Interviewer: The target is a gamma-glutamyl-gamma-aminobutyrate hydrolase family protein from an Acidimicrobiia bacterium.

Target sequence: MNPVIGITSQRRDVATSYGAQPATTVTLTYSDAVISAGGIPVVLPILDPDAIPTVLSRLDGVVMTGGGDVEPARYNGAGHEAVYGVDPARDACELAIARYVAEHKIPVLAICRGIQVLNVALGGDLVADIPSQIDGGFEHFVTGDGNATRAHQSIDLADGCRLAGLFGTTSLKVNSLHHQAVATPAPGLHPVAWSEDGVVEALEPDDTDWPLLAVQWHPENLVATEPAARTLFGELVAAAGSRVGKL

Starting minibinder: RPVRYDDLTKKQQIAFRRAARGFIDQRGIDPGEITYDETLVIFATMPAEQLDADAQAVQRMLHAR

Folding the sequences together gives this model.
């Protein structure tokens, strides 16, 4: 039986024949990547935190998707003028998702915003704006030249980390579409990948029984060309599939 | 010549990046298909009522230069 994978969403106004309407949205790249890996995707609307245990108890795994910035107060941040796209209802929902999946060891692939929400939920904090707050930090929101779907930024992974074993290498290229990053990793998480300017690009759990994959880049945009991207979604679905017999 | 991203001060770059990301997201633009320099031209020339508040602030900054 194919595992059911919840995919988090964002609200956007979309054009309809009746005018602009607020909608639950996620780009097709996430659901297509889950399907291609053998999972059954279900898009999760932004829900009241109280509903999260009910919904997530029926899922085999979760993809936490990219999006706007987490409200700085959630990690005791001072705020920053570069902060954009804050949705407090999404933050409340996804922080609850992150806590639930950590508590119950639910398979998770946390992508871009997703690694940041996960880190904040478990007690870590964020760099609010890499170009202004990291000495020697370069641009990680890399626009133009097809860079959203191209592996162009070098990262190094720690020897012996799970991701390096899965990828078969400690060095690879990824895309980059973010301006924030993990600063203090949460208790129970540790960094395992870095860009050349020292920005954290991946976290792993101290608890090796939690099938967590957490990355700062956008593997959903790289599935067509990059084996590492397919491996991330394949491992999520494989871990979720091991749980199907336990419901 | 049009103002380029590298012509901006660090503070102006911060304000611009916030506005640009909102614009790209709300319009559904693939960020791989538009540069910051192209977005600056758009902000300088588009009617203000077609821009959100962050982009309007950048437009005012560009027009004051």
């Amino acid at each position: 039986m194919n595992p059911v994978i919840g995919i988090t969403s964002q609200r956007r106004d979309v054009a309809t024949s009746y005018g602009a309407q607020p909608a639950t949205t996620v780009t097709l790249t996430y659901s297509d990547a889950v399907i291609s890996a053998g999972g059954i995707p279900v898009v999760l609307p932004i829900l009241d935190p109280d509903a999260i245990p009910t919904v997530l108890s029926r899922l085999d795994g979760v993809v936490m998707t990219g999006g706007g910035d987490v409200e700085p107060a959630r990690y005791n941040g001072a705020g920053h003028e570069a902060v954009y796209g804050v949705d407090p209802a999404r933050d409340a929902c996804e922080l609850a998702i992150a806590r639930y999946v950590a508590e119950h060891k639910i398979p998770v692939l946390a992508i871009c915003r997703g690694i940041q929400v996960l880190n904040v939920a478990l007690g870590g904090d964020l760099v609010a704006d890499i170009p202004s707050q990291i000495d020697g930090g370069f641009e990680h929101f890399v626009t133009g030249d097809g860079n959203a779907t191209r592996a162009h930024q070098s990262i190094d992974l720690a020897d012996g980390c799970r991701l390096a074993g899965l990828f078969g290498t400690t060095s690879l290229k990824v895309n980059s579409l973010h301006h924030q990053a993990v600063a203090t990793p949460a208790p129970g998480l540790h960094p395992v990948a870095w860009s050349e300017d020292g920005v954290v690009e991946a976290l792993e759990p101290d608890d090796t029984d939690w099938p967590l994959l957490a990355v700062q880049w956008h593997p959903e945009n790289l599935v067509a060309t990059e084996p590492a991207a397919r491996t991330l979604f394949g491992e999520l679905v494989a871990a979720a599939g091991s749980r199907v017999g336990k419901l | 010549r049009p103002v380029r991203y590298d012509d901006l001060t660090k503070k102006q770059q911060i304000a611009f990046r916030r506005a640009a990301r909102g614009f790209i997201d709300q319009r559904g633009i693939d960020p791989g298909e538009i540069t910051y320099d192209e977005t600056l031209v758009i902000f300088a020339t588009m009617p203000a009522e077609q821009l959100d508040a962050d982009a309007q602030a950048v437009q005012r900054m560009l027009h004051a230069r």

All structures and binding outcomes here are computed, not measured.

What happens with proline in place of the binder's Ala53?

Designer: The predicted effect is positive, and this mutant becomes the reference, the design that further swaps build on and are compared with. Position 53 lies in helix 3, where neither residue keeps contact with the target. Elsewhere, binder Arg18 stops resting against target Ala82, so the contacts don't explain the gain.

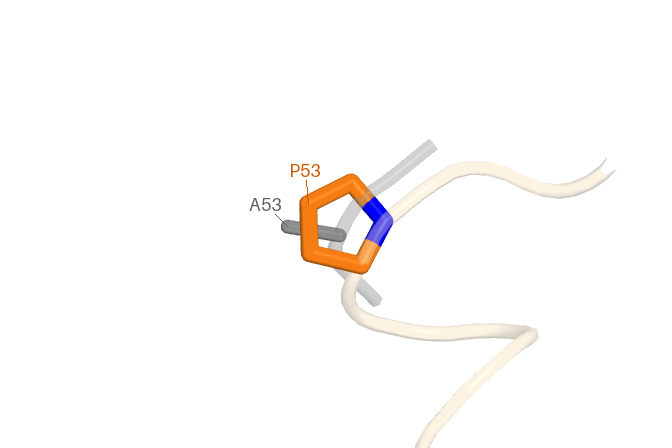
Proline (orange) in place of binder Ala53 (gray), with no target residue, otherwise blue in close-ups, near enough to draw. Only one of the repeated predictions is pictured each time, with dashes for its possible hydrogen bonds; the text goes by what most predictions agree on, which may be fewer bonds.

Interviewer: What about methionine in place of Arg18, in the binder's helix 1?

Designer: Computed binding goes down sharply, so Arg18 stays. Arginine donates a hydrogen bond to the backbone of target Glu81. Methionine cannot, and lies against target Ala82, Val83 and Tyr84, while binder Ile14 loses target His80 and binder Pro31 loses target Leu177. This target loop seems to prefer a polar partner for its backbone over extra hydrophobic surface.

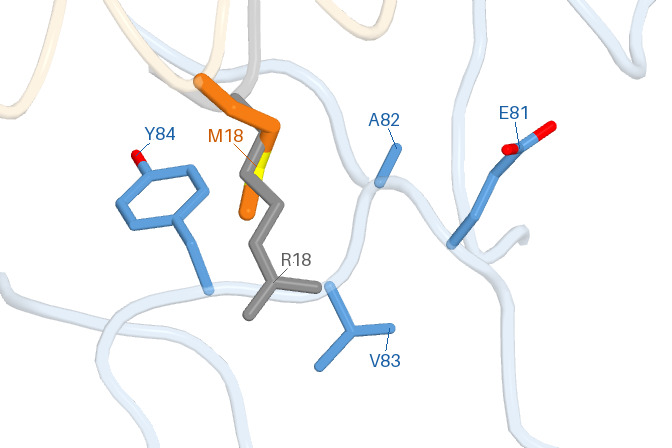
Methionine in place of binder Arg18, with target Glu81, Ala82, Val83 and Tyr84.

Interviewer: And tyrosine in place of binder Arg17, together with leucine in place of Gly32?

Designer: That mutant comes out far behind in the prediction, with no reliable placement on the target. In the reference, Arg17 in helix 1 forms a salt bridge with target Asp129 and leans on Pro131. Gly32, in the binder's loop, makes backbone hydrogen bonds with target Asp145 and Gly146. Losing the charge or crowding the loop could each be responsible.

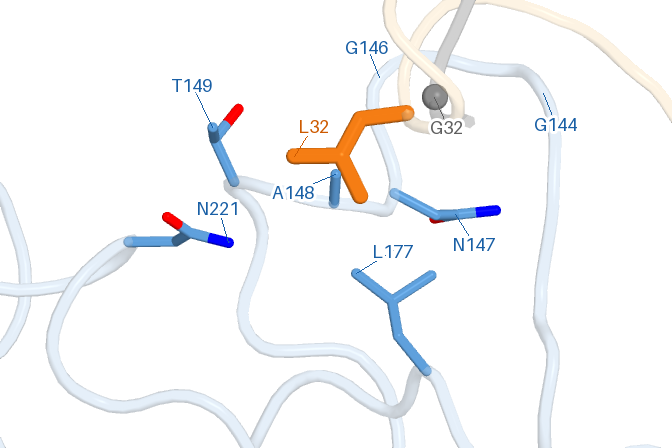
Leucine in place of binder Gly32, overlaid on the reference pose near target Gly144, Gly146, Ala148 and Leu177.

Interviewer: How does asparagine in place of binder Gly22 fare?

Designer: It is more likely to bind, by the model, and joins Pro53 in the reference. Both residues only graze target Tyr84, but neighbours gain contacts: binder Arg17 pairs with target Glu139, binder Arg18 meets target Ala82, and binder Ile24 meets target Phe141. Replacing a flexible glycine may steady helix 1.

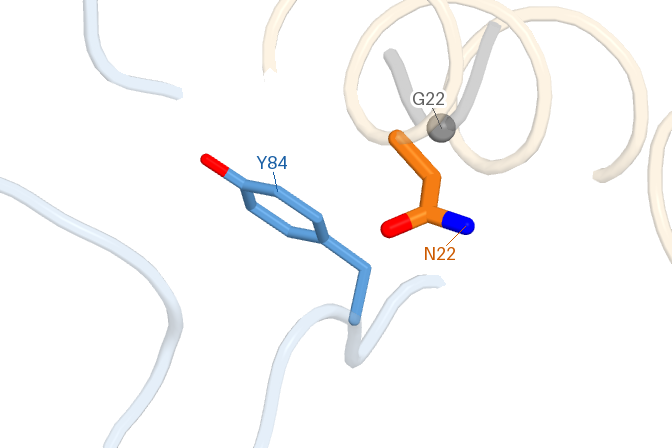
Asparagine in place of binder Gly22, beside target Tyr84.

Interviewer: What does phenylalanine in place of binder Tyr5 do?

Designer: Computed binding is essentially unchanged, and the reference keeps tyrosine. This loop residue only brushes target Glu139, and phenylalanine has no lasting contact, so the hydroxyl appears to matter little. Elsewhere, binder Tyr36 gains a hydrogen bond to target Glu139, while binder Arg17 loses its bridge to target Asp129.

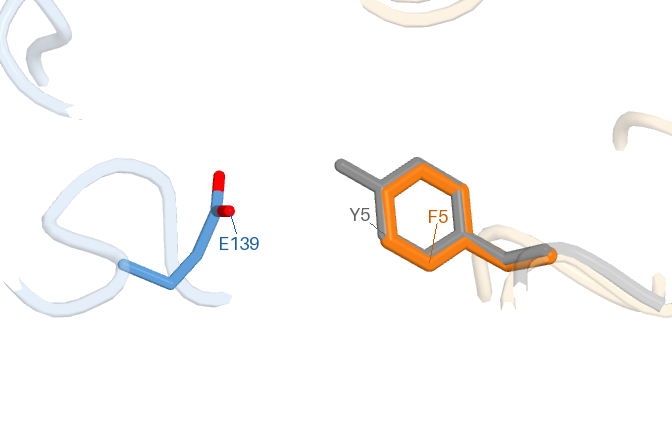
Phenylalanine in place of binder Tyr5, with target Glu139.

Interviewer: Suppose the binder has histidine in place of Asn22 and alanine in place of Gly32?

Designer: The predicted effect is strongly negative, and neither swap is kept. The model finds no convincing arrangement for the complex. Asn22 only skims target Tyr84, whereas Gly32 bonds directly to the target's backbone, where even a methyl group might intrude. That makes alanine a suspect, though the pair doesn't isolate it.

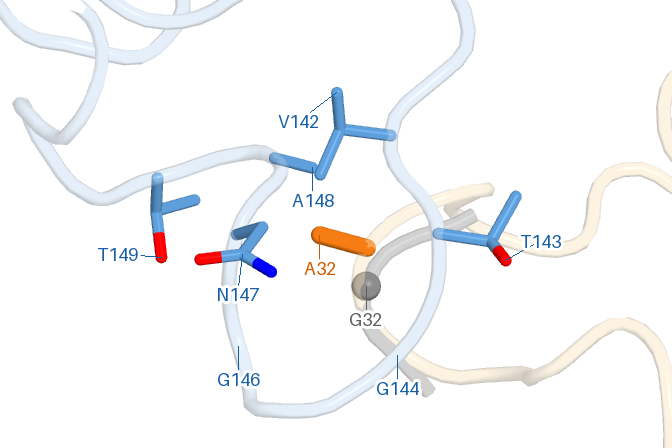
Alanine in place of binder Gly32, overlaid on the reference pose near target Thr143, Gly144, Gly146 and Ala148.

Interviewer: And arginine in place of binder Ile14?

Designer: This mutant is much less likely to bind, by the model, so isoleucine remains. From helix 1, Ile14 nestles against target His80, Glu81 and Ala82. Arginine might look like a partner for that glutamate, but the complex has no trustworthy pose. I infer that the spot suits a compact hydrophobic group better than a long, charged one.

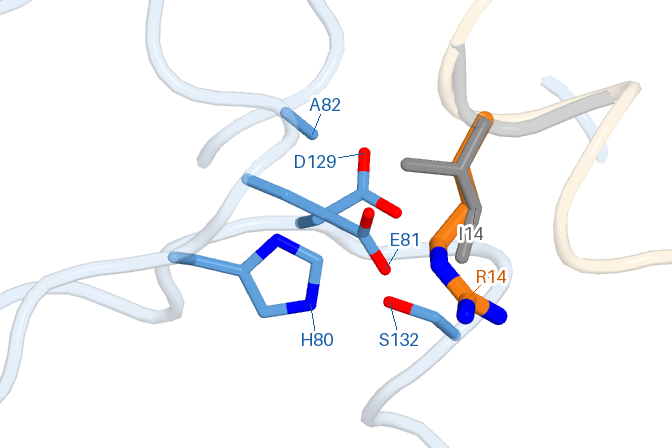
Arginine in place of binder Ile14, overlaid on the reference pose with target His80, Glu81, Ala82, Asp129 and Ser132.

Interviewer: What about tyrosine in place of binder Arg21, with glutamine in place of Glu38?

Designer: The pair comes out ahead in the prediction, and both swaps enter the reference. Arg21, in helix 1, lies against target Tyr84, Phe141 and His179, hydrogen bonding to that histidine and the backbone of target Ala82. Tyrosine keeps the aromatic neighbours without those bonds, and a ring plausibly fits well among rings.

Binder Tyr36 also gains a hydrogen bond to target Glu139, while binder Arg17 loses its bridge there and binder Arg18 its bond to target Glu81. Position 38, in helix 2, has no persistent contact either way, but it loses a charge, so tyrosine alone can't take the credit.

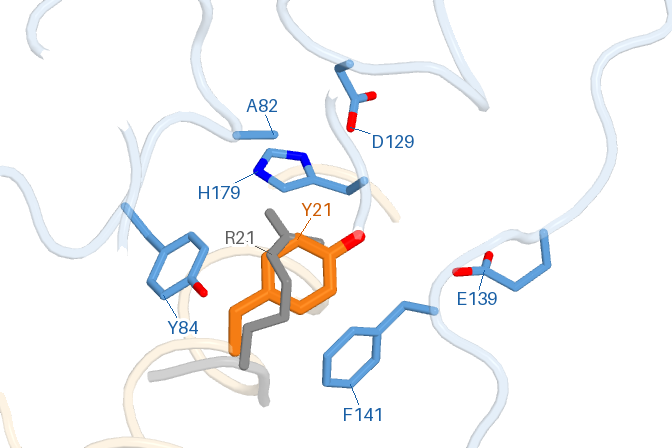
Tyrosine in place of binder Arg21, among target Ala82, Tyr84, Phe141 and His179.

Interviewer: How about histidine in place of that Tyr21?

Designer: Computed binding goes down, and tyrosine stays. Histidine still touches target Tyr84, Phe141 and His179, and binder Asn22 settles against target Tyr84, but binder Ile24 loses target Phe141. The smaller, more polar ring probably fills this aromatic site less well.

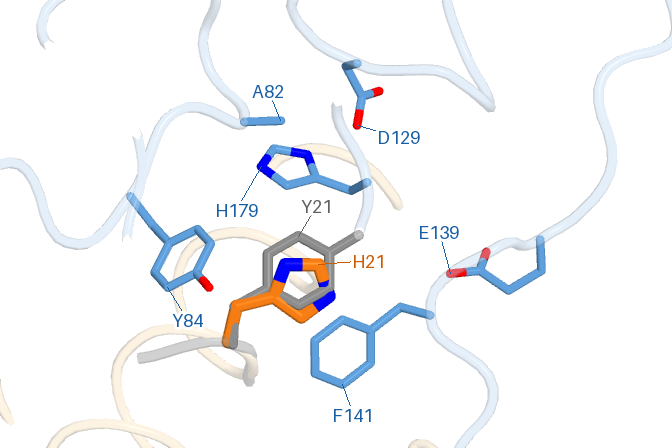
Histidine in place of binder Tyr21, with target Tyr84, Phe141 and His179.

Interviewer: What follows from lysine in place of binder Arg17?

Designer: It falls far behind in the prediction and is dropped. Arginine bridges to target Asp129 and rests on Pro131. Lysine pairs with target Glu139 instead, and binder Tyr36 no longer lies snugly against that glutamate. Positive charge alone seems insufficient: arginine's reach and flat guanidinium group may be what hold its partners.

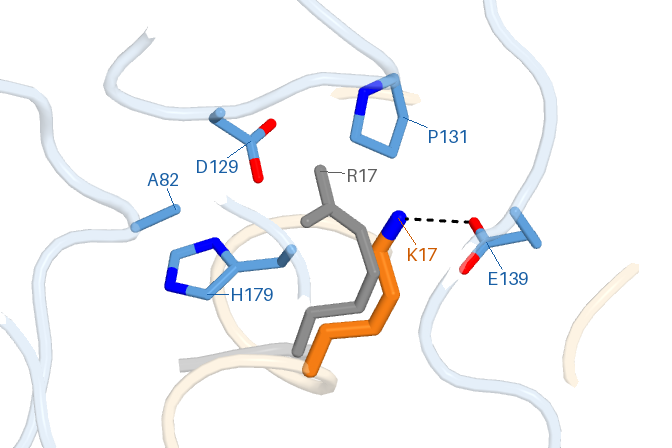
Lysine in place of binder Arg17, with target Asp129, Pro131 and Glu139.

Interviewer: And isoleucine in place of binder Tyr21?

Designer: Computed binding goes down steeply, leaving the reference as it is. Isoleucine touches target Tyr84 and Phe141 but misses His179. Binder Ile24 also loses target Phe141, and binder Tyr36 loses target Glu139. New polar contacts from binder Tyr5, Arg17 and Arg18 don't compensate. A short, branched side chain apparently cannot span the site.

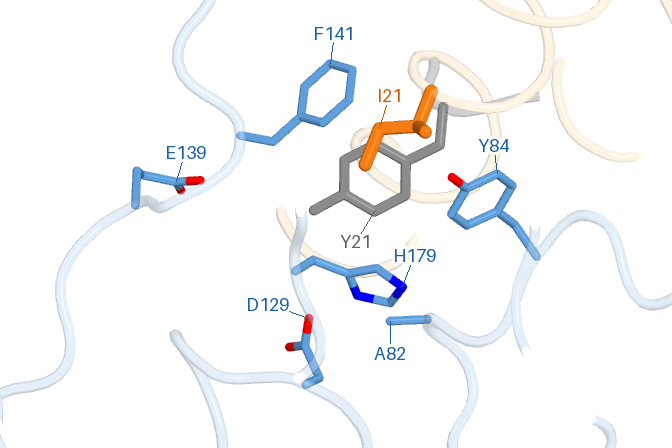
Isoleucine in place of binder Tyr21, with target Tyr84, Phe141 and His179.

Interviewer: What does serine in place of binder Gly32 do?

Designer: The predicted effect is negative, so glycine is retained. Serine preserves the backbone bonds to target Asp145 and Gly146, presses against Gly146 and adds a hydrogen bond to the backbone of target Ala148. Those contacts don't explain the decline. Perhaps the binder's loop needs a conformation that glycine adopts more easily.

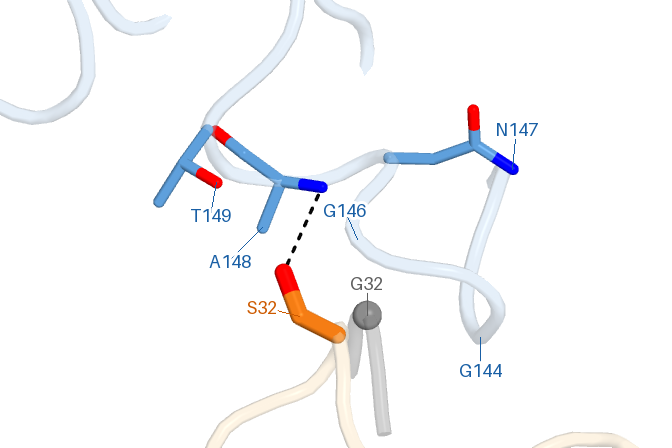
Serine in place of binder Gly32, near target Gly144, Gly146, Asn147 and Ala148.

Interviewer: What about valine in place of both Tyr21 and Ile24 in the binder?

Designer: By the model, that mutant is far less likely to bind, and it is set aside. It has no dependable docked structure. In the reference, both helix 1 residues touch target Phe141, and Tyr21 also reaches target Tyr84 and His179. Shortening both probably leaves this patch poorly covered, though their separate shares are unknown.

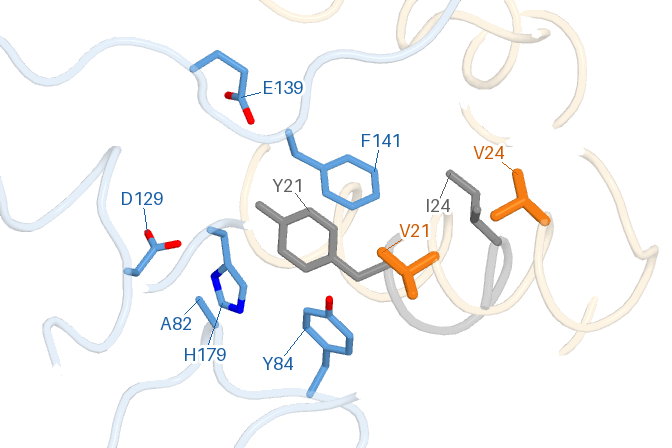
Valines in place of binder Tyr21 and Ile24, with target Tyr84, Phe141 and His179.

Interviewer: And tryptophan in place of binder Asp25, plus histidine in place of Gly32?

Designer: The predicted effect is heavily negative, so neither carries forward. The binder's placement becomes uncertain. In the reference, Asp25 in helix 1 hydrogen bonds to target Gln10, and Gly32 to target Asp145 and Gly146. Added bulk at either position could disrupt the fit.

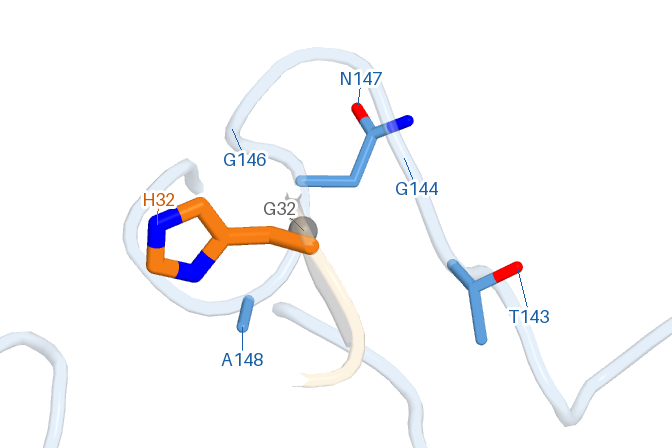
Histidine in place of binder Gly32, overlaid on the reference pose near target Thr143, Gly144, Gly146 and Ala148.

Interviewer: How does tryptophan in place of binder Tyr36 compare?

Designer: It comes out about level in the prediction, and the reference keeps Tyr36. From helix 2, tyrosine contacts target Glu139 and Phe141, hydrogen bonding to the glutamate. Tryptophan keeps target Phe141 and trades Glu139 for Thr143, while binder Ile24 loses its contact with that phenylalanine. Either aromatic seems adequate, which suggests the hydrogen bond is replaceable.

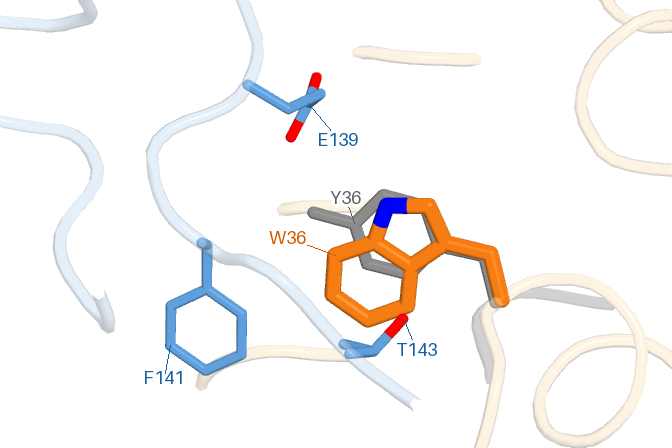
Tryptophan in place of binder Tyr36, with target Glu139, Phe141 and Thr143.

Interviewer: What happens with leucine in place of binder Ile14 and valine in place of Ile34?

Designer: Computed binding goes down a long way, so both isoleucines stay. Ile14 touches target His80, Glu81, Ala82 and Ser132, of which leucine retains only Glu81. In the binder's loop, Val34 keeps the backbone bond to target Gly144 and adds one to Thr143.

Despite gains at binder Arg18, Asp25 and Thr35, binder Ile24 loses target Phe141 and binder Gly32 loses target Asp145. Leucine's different branching is a plausible cause, but valine may contribute.

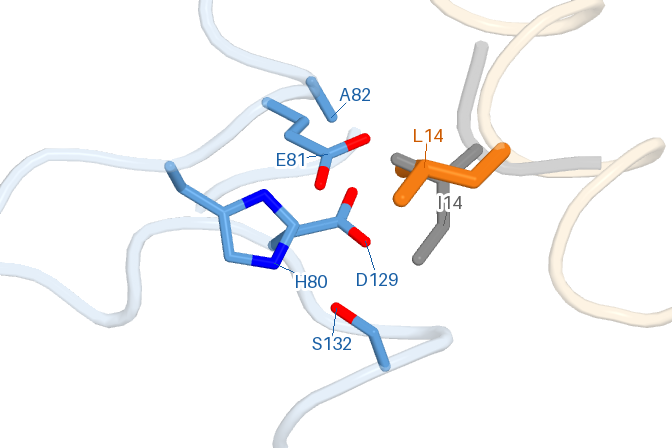
Leucine in place of binder Ile14, with target His80, Glu81, Ala82 and Ser132.

Interviewer: And valine in place of binder Pro31?

Designer: That mutant lands far behind in the prediction and isn't kept. Proline makes a backbone hydrogen bond with target Gly144 and sits against Leu177, whereas valine holds no stable contact. Proline's ring may shape the binder's loop for pairing with the target's backbone.

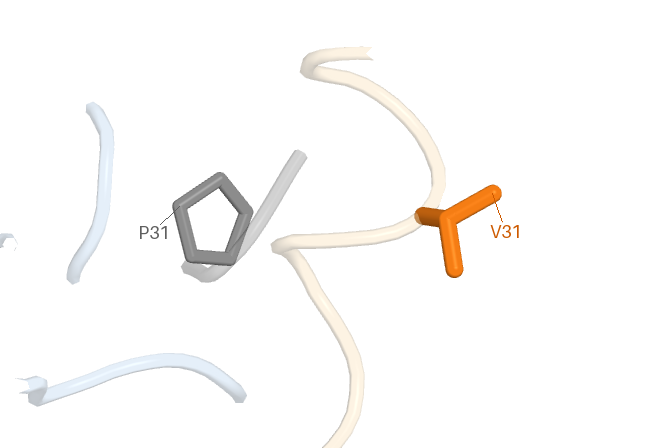
Valine in place of binder Pro31, with the earlier binder overlaid on the new pose and no target residue close enough to draw.

Interviewer: Which design is best overall?

Designer: The reference carrying Tyr21, Asn22, Gln38 and Pro53. It comes out far ahead of the start in the prediction, with a confidently modelled interface.

Its sequence: RPVRYDDLTKKQQIAFRRAAYNFIDQRGIDPGEITYDQTLVIFATMPAEQLDPDAQAVQRMLHAR

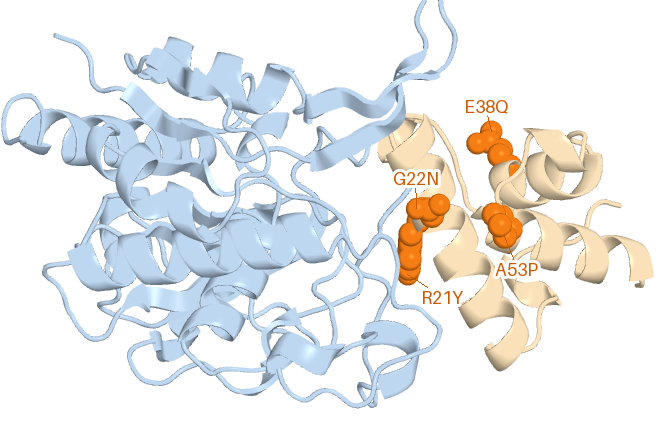
The whole final complex, with the target pale blue, the binder pale orange and the side chains that differ from the start as orange spheres.

Interviewer: What does this target want from a binder?

Designer: Along binder helix 1, the predictions favor isoleucine at 14 against the target's His80 to Ala82 stretch, arginine at 17 for target Asp129 and Pro131, and arginine at 18 to bond with the target's backbone, at Val83 in the final design. They favor tyrosine at 21 among target Tyr84, Phe141 and His179. Binder Ile24 and an aromatic at 36 also cover that phenylalanine, while binder Asp25 bonds to target Gln10.

In the binder's loop, they favor Pro31, Gly32 and Ile34, pairing backbone to backbone with target Gly144 to Gly146, although binder positions 24, 25 and 34 are never changed alone. Binder Asn22 and Pro53 help computed binding with little or no direct contact.

By these predictions, the things to avoid are smaller side chains at 21, methionine at 18, arginine at 14, and replacing the loop's Pro31 or Gly32. Even a similar residue, such as lysine at 17, can miss the fit this surface appears to need.